Client: The target is a HEPN domain-containing protein from Pseudoalteromonas: MSNTEINSHRMQTEEARRSSTSYWFGVAGKVIEDKLHQELSKNNTSYGWLFTPLVVLISFSCEAGLKSLLLKSNKQPKKTHDLFKLFTELDADTQDRIKKNIKSTEFEATLIKSSKTFEEWRYLESKAEGQKLNANLLFLKELNTGIHECLGVPSPFNHS

The starting nanobody, with both chains numbered sequentially: QVQLQESGGGLVAAGGSLRLSCAASGNISDFILVGWYRQAPGKERELVASILSDGITVYADSVKGRFTISRDNAKNTVYLAMASLKPEDTAVYYCAALVELAIGGNFFRPENLDYWGQGTQVTVSS

Predicted starting complex, target first:
Amino acid sequence: MSNTEINSHRMQTEEARRSSTSYWFGVAGKVIEDKLHQELSKNNTSYGWLFTPLVVLISFSCEAGLKSLLLKSNKQPKKTHDLFKLFTELDADTQDRIKKNIKSTEFEATLIKSSKTFEEWRYLESKAEGQKLNANLLFLKELNTGIHECLGVPSPFNHS
Amino acid sequence: QVQLQESGGGLVAAGGSLRLSCAASGNISDFILVGWYRQAPGKERELVASILSDGITVYADSVKGRFTISRDNAKNTVYLAMASLKPEDTAVYYCAALVELAIGGNFFRPENLDYWGQGTQVTVSS
Repeated sequence: MSNTEINSHRMQTEEARRSSTSYWFGVAGKVIEDKLHQELSKNNTSYGWLFTPLVVLISFSCEAGLKSLLLKSNKQPKKTHDLFKLFTELDADTQDRIKKNIKSTEFEATLIKSSKTFEEWRYLESKAEGQKLNANLLFLKELNTGIHECLGVPSPFNHS
Repeated sequence: QVQLQESGGGLVAAGGSLRLSCAASGNISDFILVGWYRQAPGKERELVASILSDGITVYADSVKGRFTISRDNAKNTVYLAMASLKPEDTAVYYCAALVELAIGGNFFRPENLDYWGQGTQVTVSS
């Protein structure tokens, strides 16, 4: 293989791994969401703790999916967890496809607020005592669905 | 700083209905949850109903089937429809919101909520 062929194969392999990661972390998020909803419907409110791993799984699924889309368009993703930075590197057509079913009229502002969710939520134990965090679960699920549509994988967070 | 304002309380006969409203000054689509809590004289505040950002609802067992929580994001308002009211439902009803989650808390417990309204009295006569 030439050096160009070796690099193309590496990017295709990385694209496939990140697409698979995005899908299966989304599926894991759906499993957690289903358990959370099942237990809350029984008034078992202590299961509210599942909100944290759900946010982590969905936000990481979004990150891996965005990186896979970049590789699919022959762009090497930056090493970042920032969803806004990754999204803005996508070509305009892919951005529009992701936005198609997102209901927010303030997509950019909501994405910026959500952009560091994985980074902030996976290390809760390292946060200062009393520190608080926000997450917009509905937006993250809609973003994940749009990313998975563009990847051509099933969406674990169907419209209900 | 989020402000919550309840309305819709009052005196109602047993078996009657009321609809409470909670108007928020902030964008409620950014909240983790909004909930209704109540406090009867001499009792602690207790969860009545809550709605999470993805639309899942939680109800106290004592109100299941009689009360319905809903939200209208365009109006920044959360509602509590109360039907088949009983004298035991007599309390001050508070709207509360969780915007940011603190480590270690059950986020339905009153002490973990970020913002509270001033409360609205509901009195159910026998």

Consultant: Every structure and outcome here is a computed prediction, with no laboratory measurement behind it.

Client: The first mutant combines S53V in CDR2 with F108R in CDR3. S53 grazes target L137 and L138, while F108 rests on target L40 and T45. What happens?

Consultant: It comes out behind the starting design in the prediction. No reliable pose emerges, so its contacts are unknown. A charge may be unwelcome beside target L40, but either mutation could be responsible.

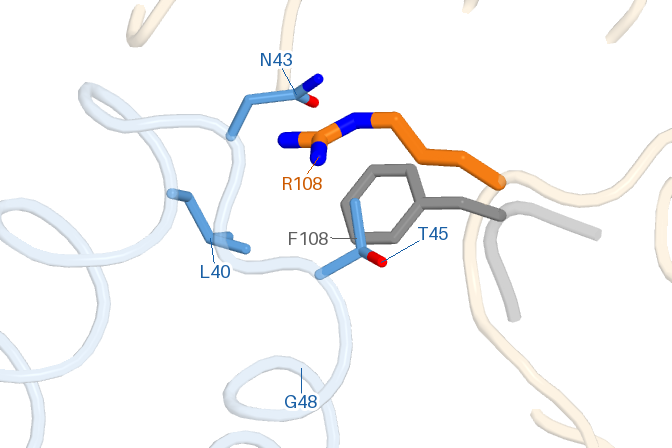
Binder mutation F108R near target L40, N43, T45 and G48, with the old side chain gray, the new one orange and target residues blue. Only one of the repeated predictions is pictured each time, with dashes for its possible hydrogen bonds; only those that persist from model to model count as bonds in the text.

Client: What about F108Q with I56G? I56, in CDR2, lies against target H37 and L40.

Consultant: The prediction is about level with the parent, still the starting design. The binding position is uncertain, so contacts cannot explain why losing two hydrophobic side chains costs so little.

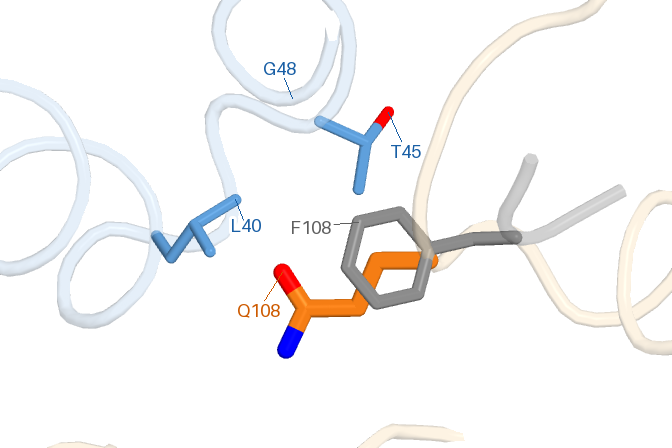
Binder mutation F108Q beside target L40, T45 and G48.

Client: Suppose I56G is paired with L101Q. In CDR3, L101 contacts target W121 and makes a backbone hydrogen bond with target L133.

Consultant: Again the calculation has no clear preference. Q101 keeps both interactions and adds a hydrogen bond to target T52, while G56 has no lasting contact. Gains and losses may cancel.

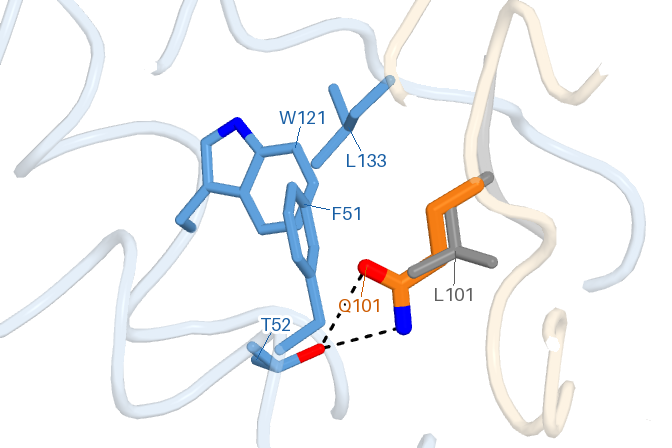
Binder mutation L101Q among target F51, T52, W121 and L133.

Client: And V58A with Y59H, both in CDR2? V58 sits on target L40, and Y59 skims target N43.

Consultant: Predicted binding is essentially unchanged. A58 still reaches target L40, and H59 only brushes target S41. The smaller side chains apparently suffice, and the parent stays.

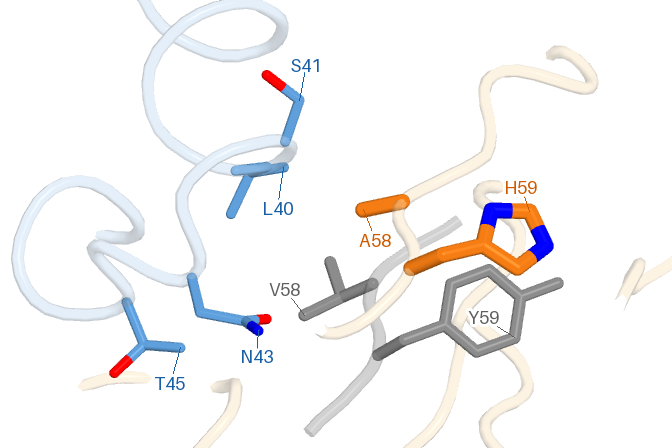
Binder mutations V58A and Y59H near target L40, S41, N43 and T45.

Client: How do V58K and F108G fare? Both original residues lean on target L40.

Consultant: This mutant is predicted to bind more weakly, and its pose is unresolved. Placing a charge by that leucine while removing the neighboring ring may be too disruptive, though that is only an inference.

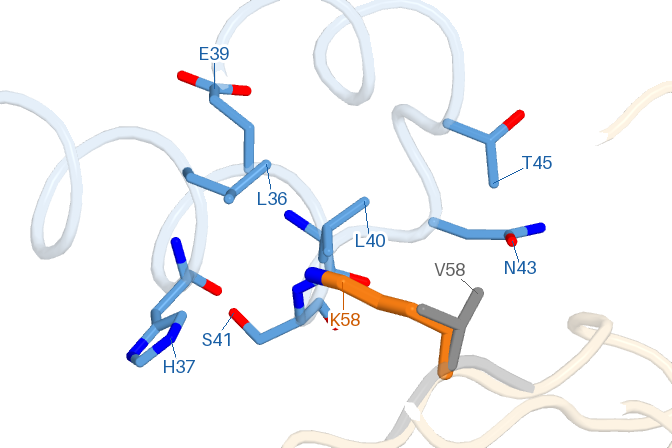
Binder mutation V58K, laid onto the parent's pose, with target L36, H37, E39, L40, S41, N43 and T45.

Client: Now take Y59H with I103L. I103, in CDR3, touches target L124 and K127.

Consultant: The calculation favors this pair, which becomes the parent. L103 keeps the contact with target L124, H59 stays marginal, and binder N106 gains a hydrogen bond to target T45. Y59H made no evident difference alongside V58A, so leucine's different branching may be what helps, but neither mutation appears alone.

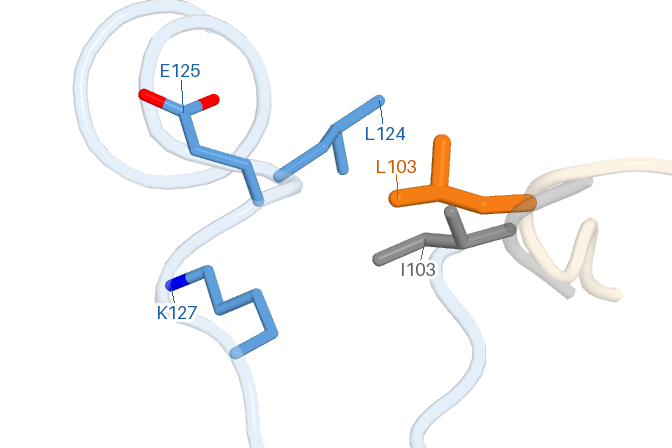
Binder mutation I103L beside target L124, E125 and K127.

Client: What of G105R and F107P in CDR3? G105 has no persistent contact, and F107 covers target G48 and F51.

Consultant: The mutant comes out far ahead in the prediction, and both mutations are carried forward. P107 covers the same residues, while R105 only grazes the target. Nearby, binder L101 gains contact with target F51, binder L103 with target W121, and binder G104 forms a backbone hydrogen bond to target T52. Adding proline and removing glycine both restrict a backbone, so the loop may be held in a better-fitting shape.

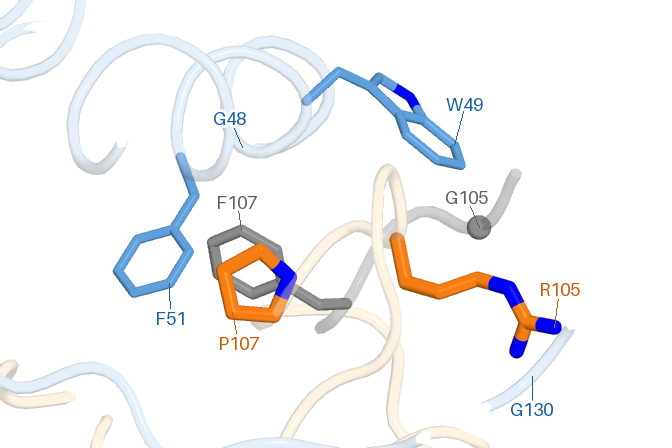
Binder mutations F107P and G105R near target G48, W49, F51 and G130.

Client: Next is L52Y in CDR2 with N112E in CDR3. L52 makes no consistent contact, and N112 just reaches target K132.

Consultant: They are disfavored by the calculation. Y52 hydrogen-bonds to target H37 and contacts target L137, while E112 brushes target W49. However, the nanobody shifts, and binder S29 and D30 in CDR1 lose backbone hydrogen bonds. Accommodating the ring may cost more than it earns.

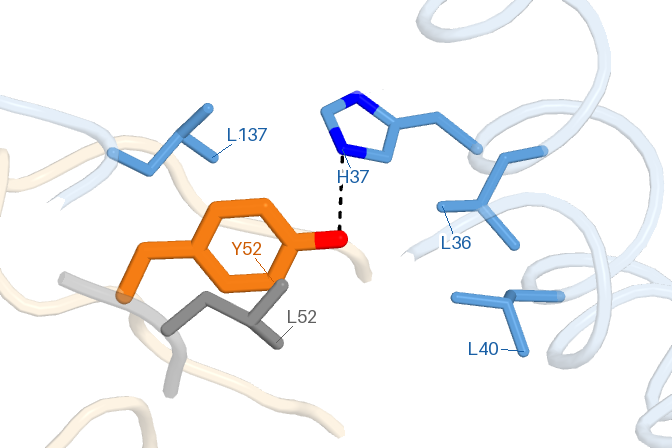
Binder mutation L52Y among target L36, H37, L40 and L137.

Client: And H59Q with F108T? H59 skims target N43, and F108 now lies across target L40, T45 and G48.

Consultant: The prediction is roughly a tie, so the parent stays. Q59 remains peripheral. T108 still touches target L40 and G48 and hydrogen-bonds to the backbone of target T45, suggesting that an aromatic ring is not essential here.

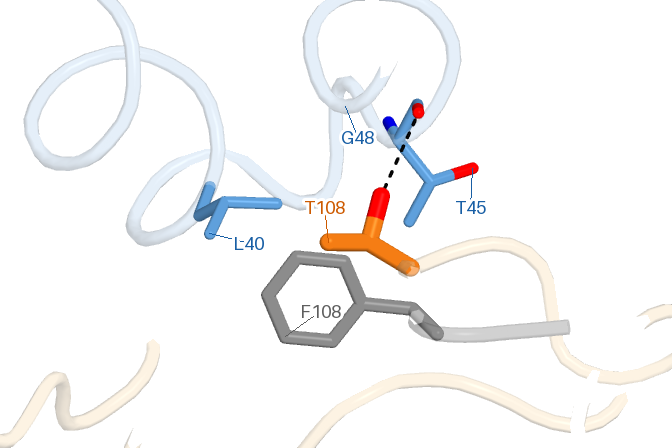
Binder mutation F108T beside target L40, T45 and G48.

Client: What about F108Y with D54S? D54, in CDR2, touches target L138 and forms a salt bridge with target K141, but sits near negatively charged target E33.

Consultant: Much weaker binding is predicted. S54 keeps only the contact with target L138. Y108 meets target L36, L40 and G48, and binder G104 loses its bond to target T52. Losing the aspartate may hurt, or the added hydroxyl may displace CDR3; the two cannot be separated.

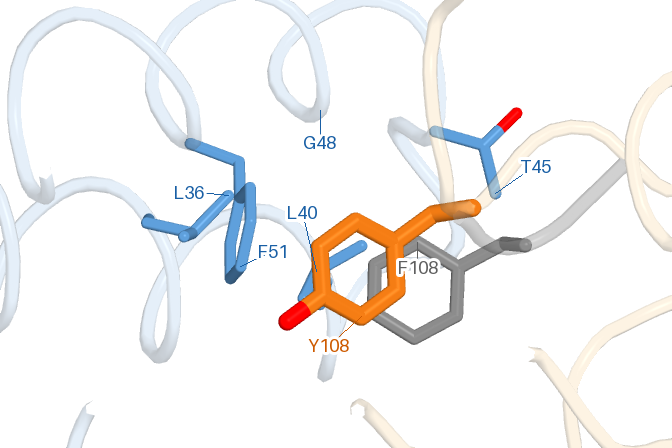
Binder mutation F108Y among target L36, L40, T45, G48 and F51.

Client: Consider L101Y and N106R. L101 contacts target F51 and pairs with the backbone of target L133. N106, also in CDR3, rests on target G48 and W49 and hydrogen-bonds to the backbone of target T45.

Consultant: This mutant falls far behind in the prediction. Y101 keeps its interactions and adds target W121. R106 touches target T45, S46 and W49 but lacks the hydrogen bond, and binder V99 loses its backbone bond to target N134. Two bulkier residues may crowd a closely fitted loop.

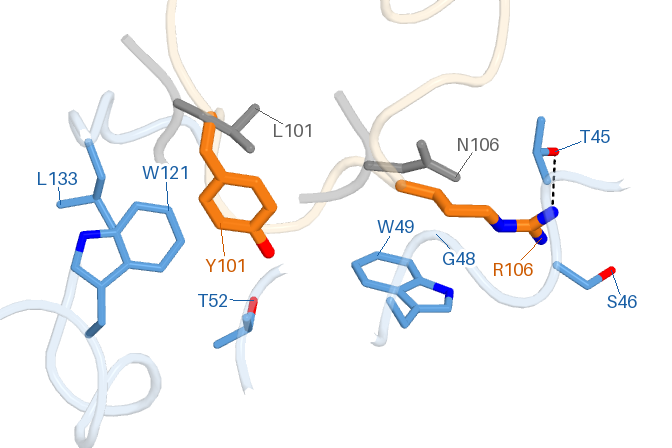
Binder mutations L101Y and N106R with target T45, S46, G48, W49, T52, W121 and L133.

Client: How about G104A with N112S? G104 bonds through its backbone to target T52, and N112 lightly touches target K132.

Consultant: Predicted binding hardly moves, and the parent is retained. The pose shifts and S112 has no regular contact, but A104 preserves the backbone bond. There seems to be room for a methyl group.

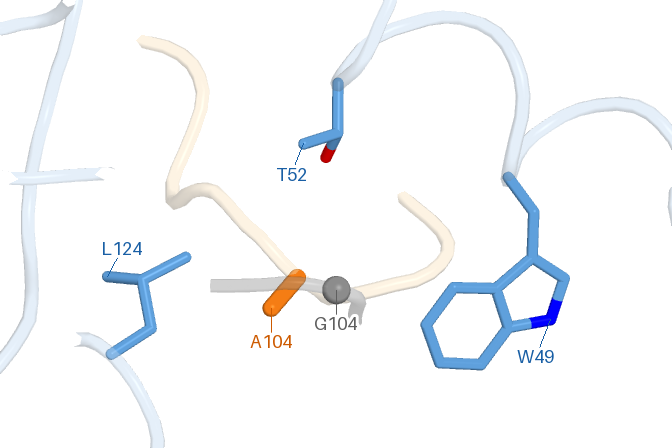
Binder mutation G104A near target W49, T52 and L124.

Client: And S29M with P107F? The backbone of S29 hydrogen-bonds to target N136, and P107 sits on target G48 and F51.

Consultant: The calculation strongly disfavors them. M29 trades its bond for contact with target L138, F107 touches only target F51, and binder D30 and V99 lose backbone bonds to target N134. This fits the idea that proline shapes the loop, although S29M may share the blame.

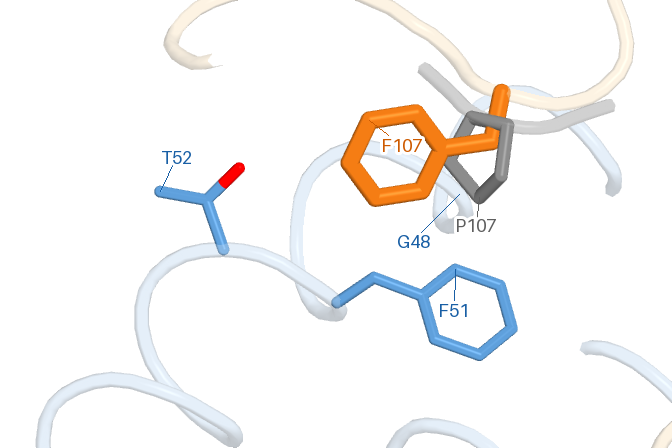
Binder mutation P107F beside target G48, F51 and T52.

Client: What do S53D and V58Q do? In the parent, S53 hydrogen-bonds to the backbone of target L137, and V58 contacts target L40.

Consultant: Together they are predicted to bind more tightly, making a new parent. D53 rests on target L138. Q58 keeps target L40, adds target T45 and hydrogen-bonds to target N43, so an uncharged polar tip may suit this edge. The nanobody also shifts: binder L52 reaches target L40 and F51, and binder D54 exchanges its salt bridge for a hydrogen bond to target H37. The gain may belong to the whole rearrangement.

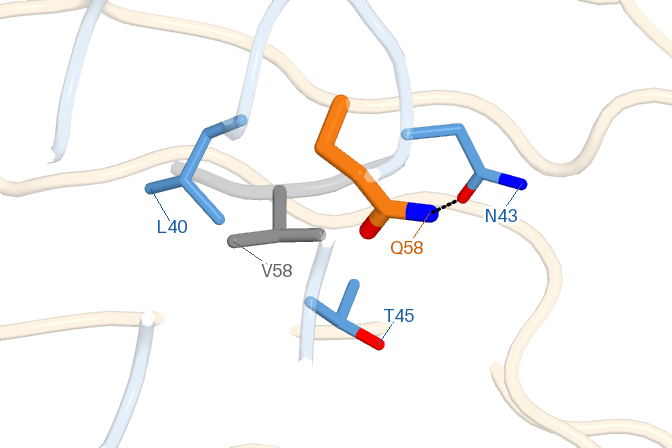
Binder mutation V58Q beside target L40, N43 and T45.

Client: Then L52M with L103D? L52 has those contacts with target L40 and F51. L103 now nestles among target T52, V55, T117, L124 and L133, pairing with the backbone of the last.

Consultant: The mutant lands far behind in the prediction. M52 touches target H37 and F51. D103 keeps the backbone pairing but leaves the pocket for target K127 and K132. Burying a charge is costly, so an emptied, largely hydrophobic pocket is the likelier cause.

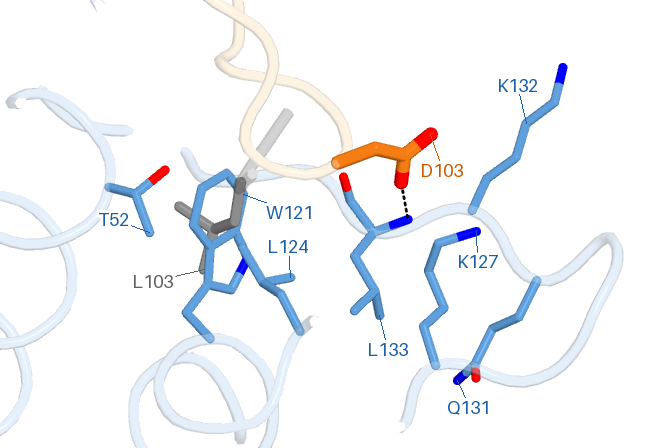
Binder mutation L103D with target T52, W121, L124, K127, Q131, K132 and L133.

Client: And T57V with P107L? T57, in CDR2, grazes target L40 and S41, while P107 still covers target G48 and F51.

Consultant: Predicted binding is much weaker. V57 has no stable contact, and L107 touches the same residues as proline, yet the pose shifts and binder D54 loses its bond to target H37. Both proline replacements accompany large setbacks, pointing to backbone shape, though each has a partner mutation.

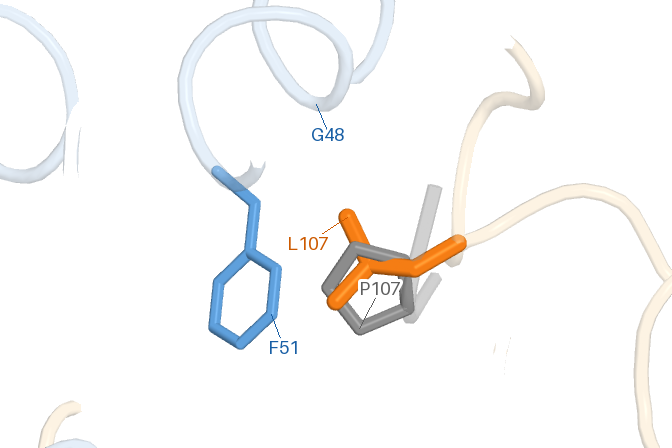
Binder mutation P107L beside target G48 and F51.

Client: Which design is best overall?

Consultant: The one carrying S53D, V58Q, Y59H, I103L, G105R and F107P. It comes out far ahead of the start in the prediction, with a confidently modelled interface: QVQLQESGGGLVAAGGSLRLSCAASGNISDFILVGWYRQAPGKERELVASILDDGITQHADSVKGRFTISRDNAKNTVYLAMASLKPEDTAVYYCAALVELALGRNPFRPENLDYWGQGTQVTVSS

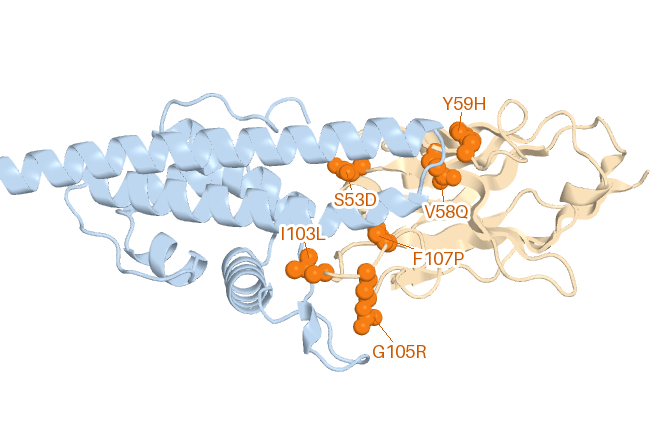
The whole final complex, with the target pale blue, the binder pale orange and side chains that differ from the start as orange spheres.

Client: So what does this target want from a binder?

Consultant: The predictions favor an interface carried mainly by CDR3. Binder 103 suits a hydrophobic side chain, with leucine filling the pocket around target V55, L124 and L133. Binder 107 suits proline against target G48 and F51, introduced together with arginine at 105. Binder L101, L103 and G104 supply backbone hydrogen bonds, and N106 bonds to the backbone of target T45. Binder F108 covers target L40, although threonine seems tolerated.

In CDR2, the favored arrangement has leucine at 52 against target L40 and F51, aspartates at 53 and 54 by target L138 and H37 respectively, and glutamine at 58 reaching target N43.

The calculations discourage a charge at binder 103, replacing P107, extra bulk at 52 or at 101 and 106 together, and positive charges beside target L40. Because every mutant changes two positions, these single-residue preferences remain inferences.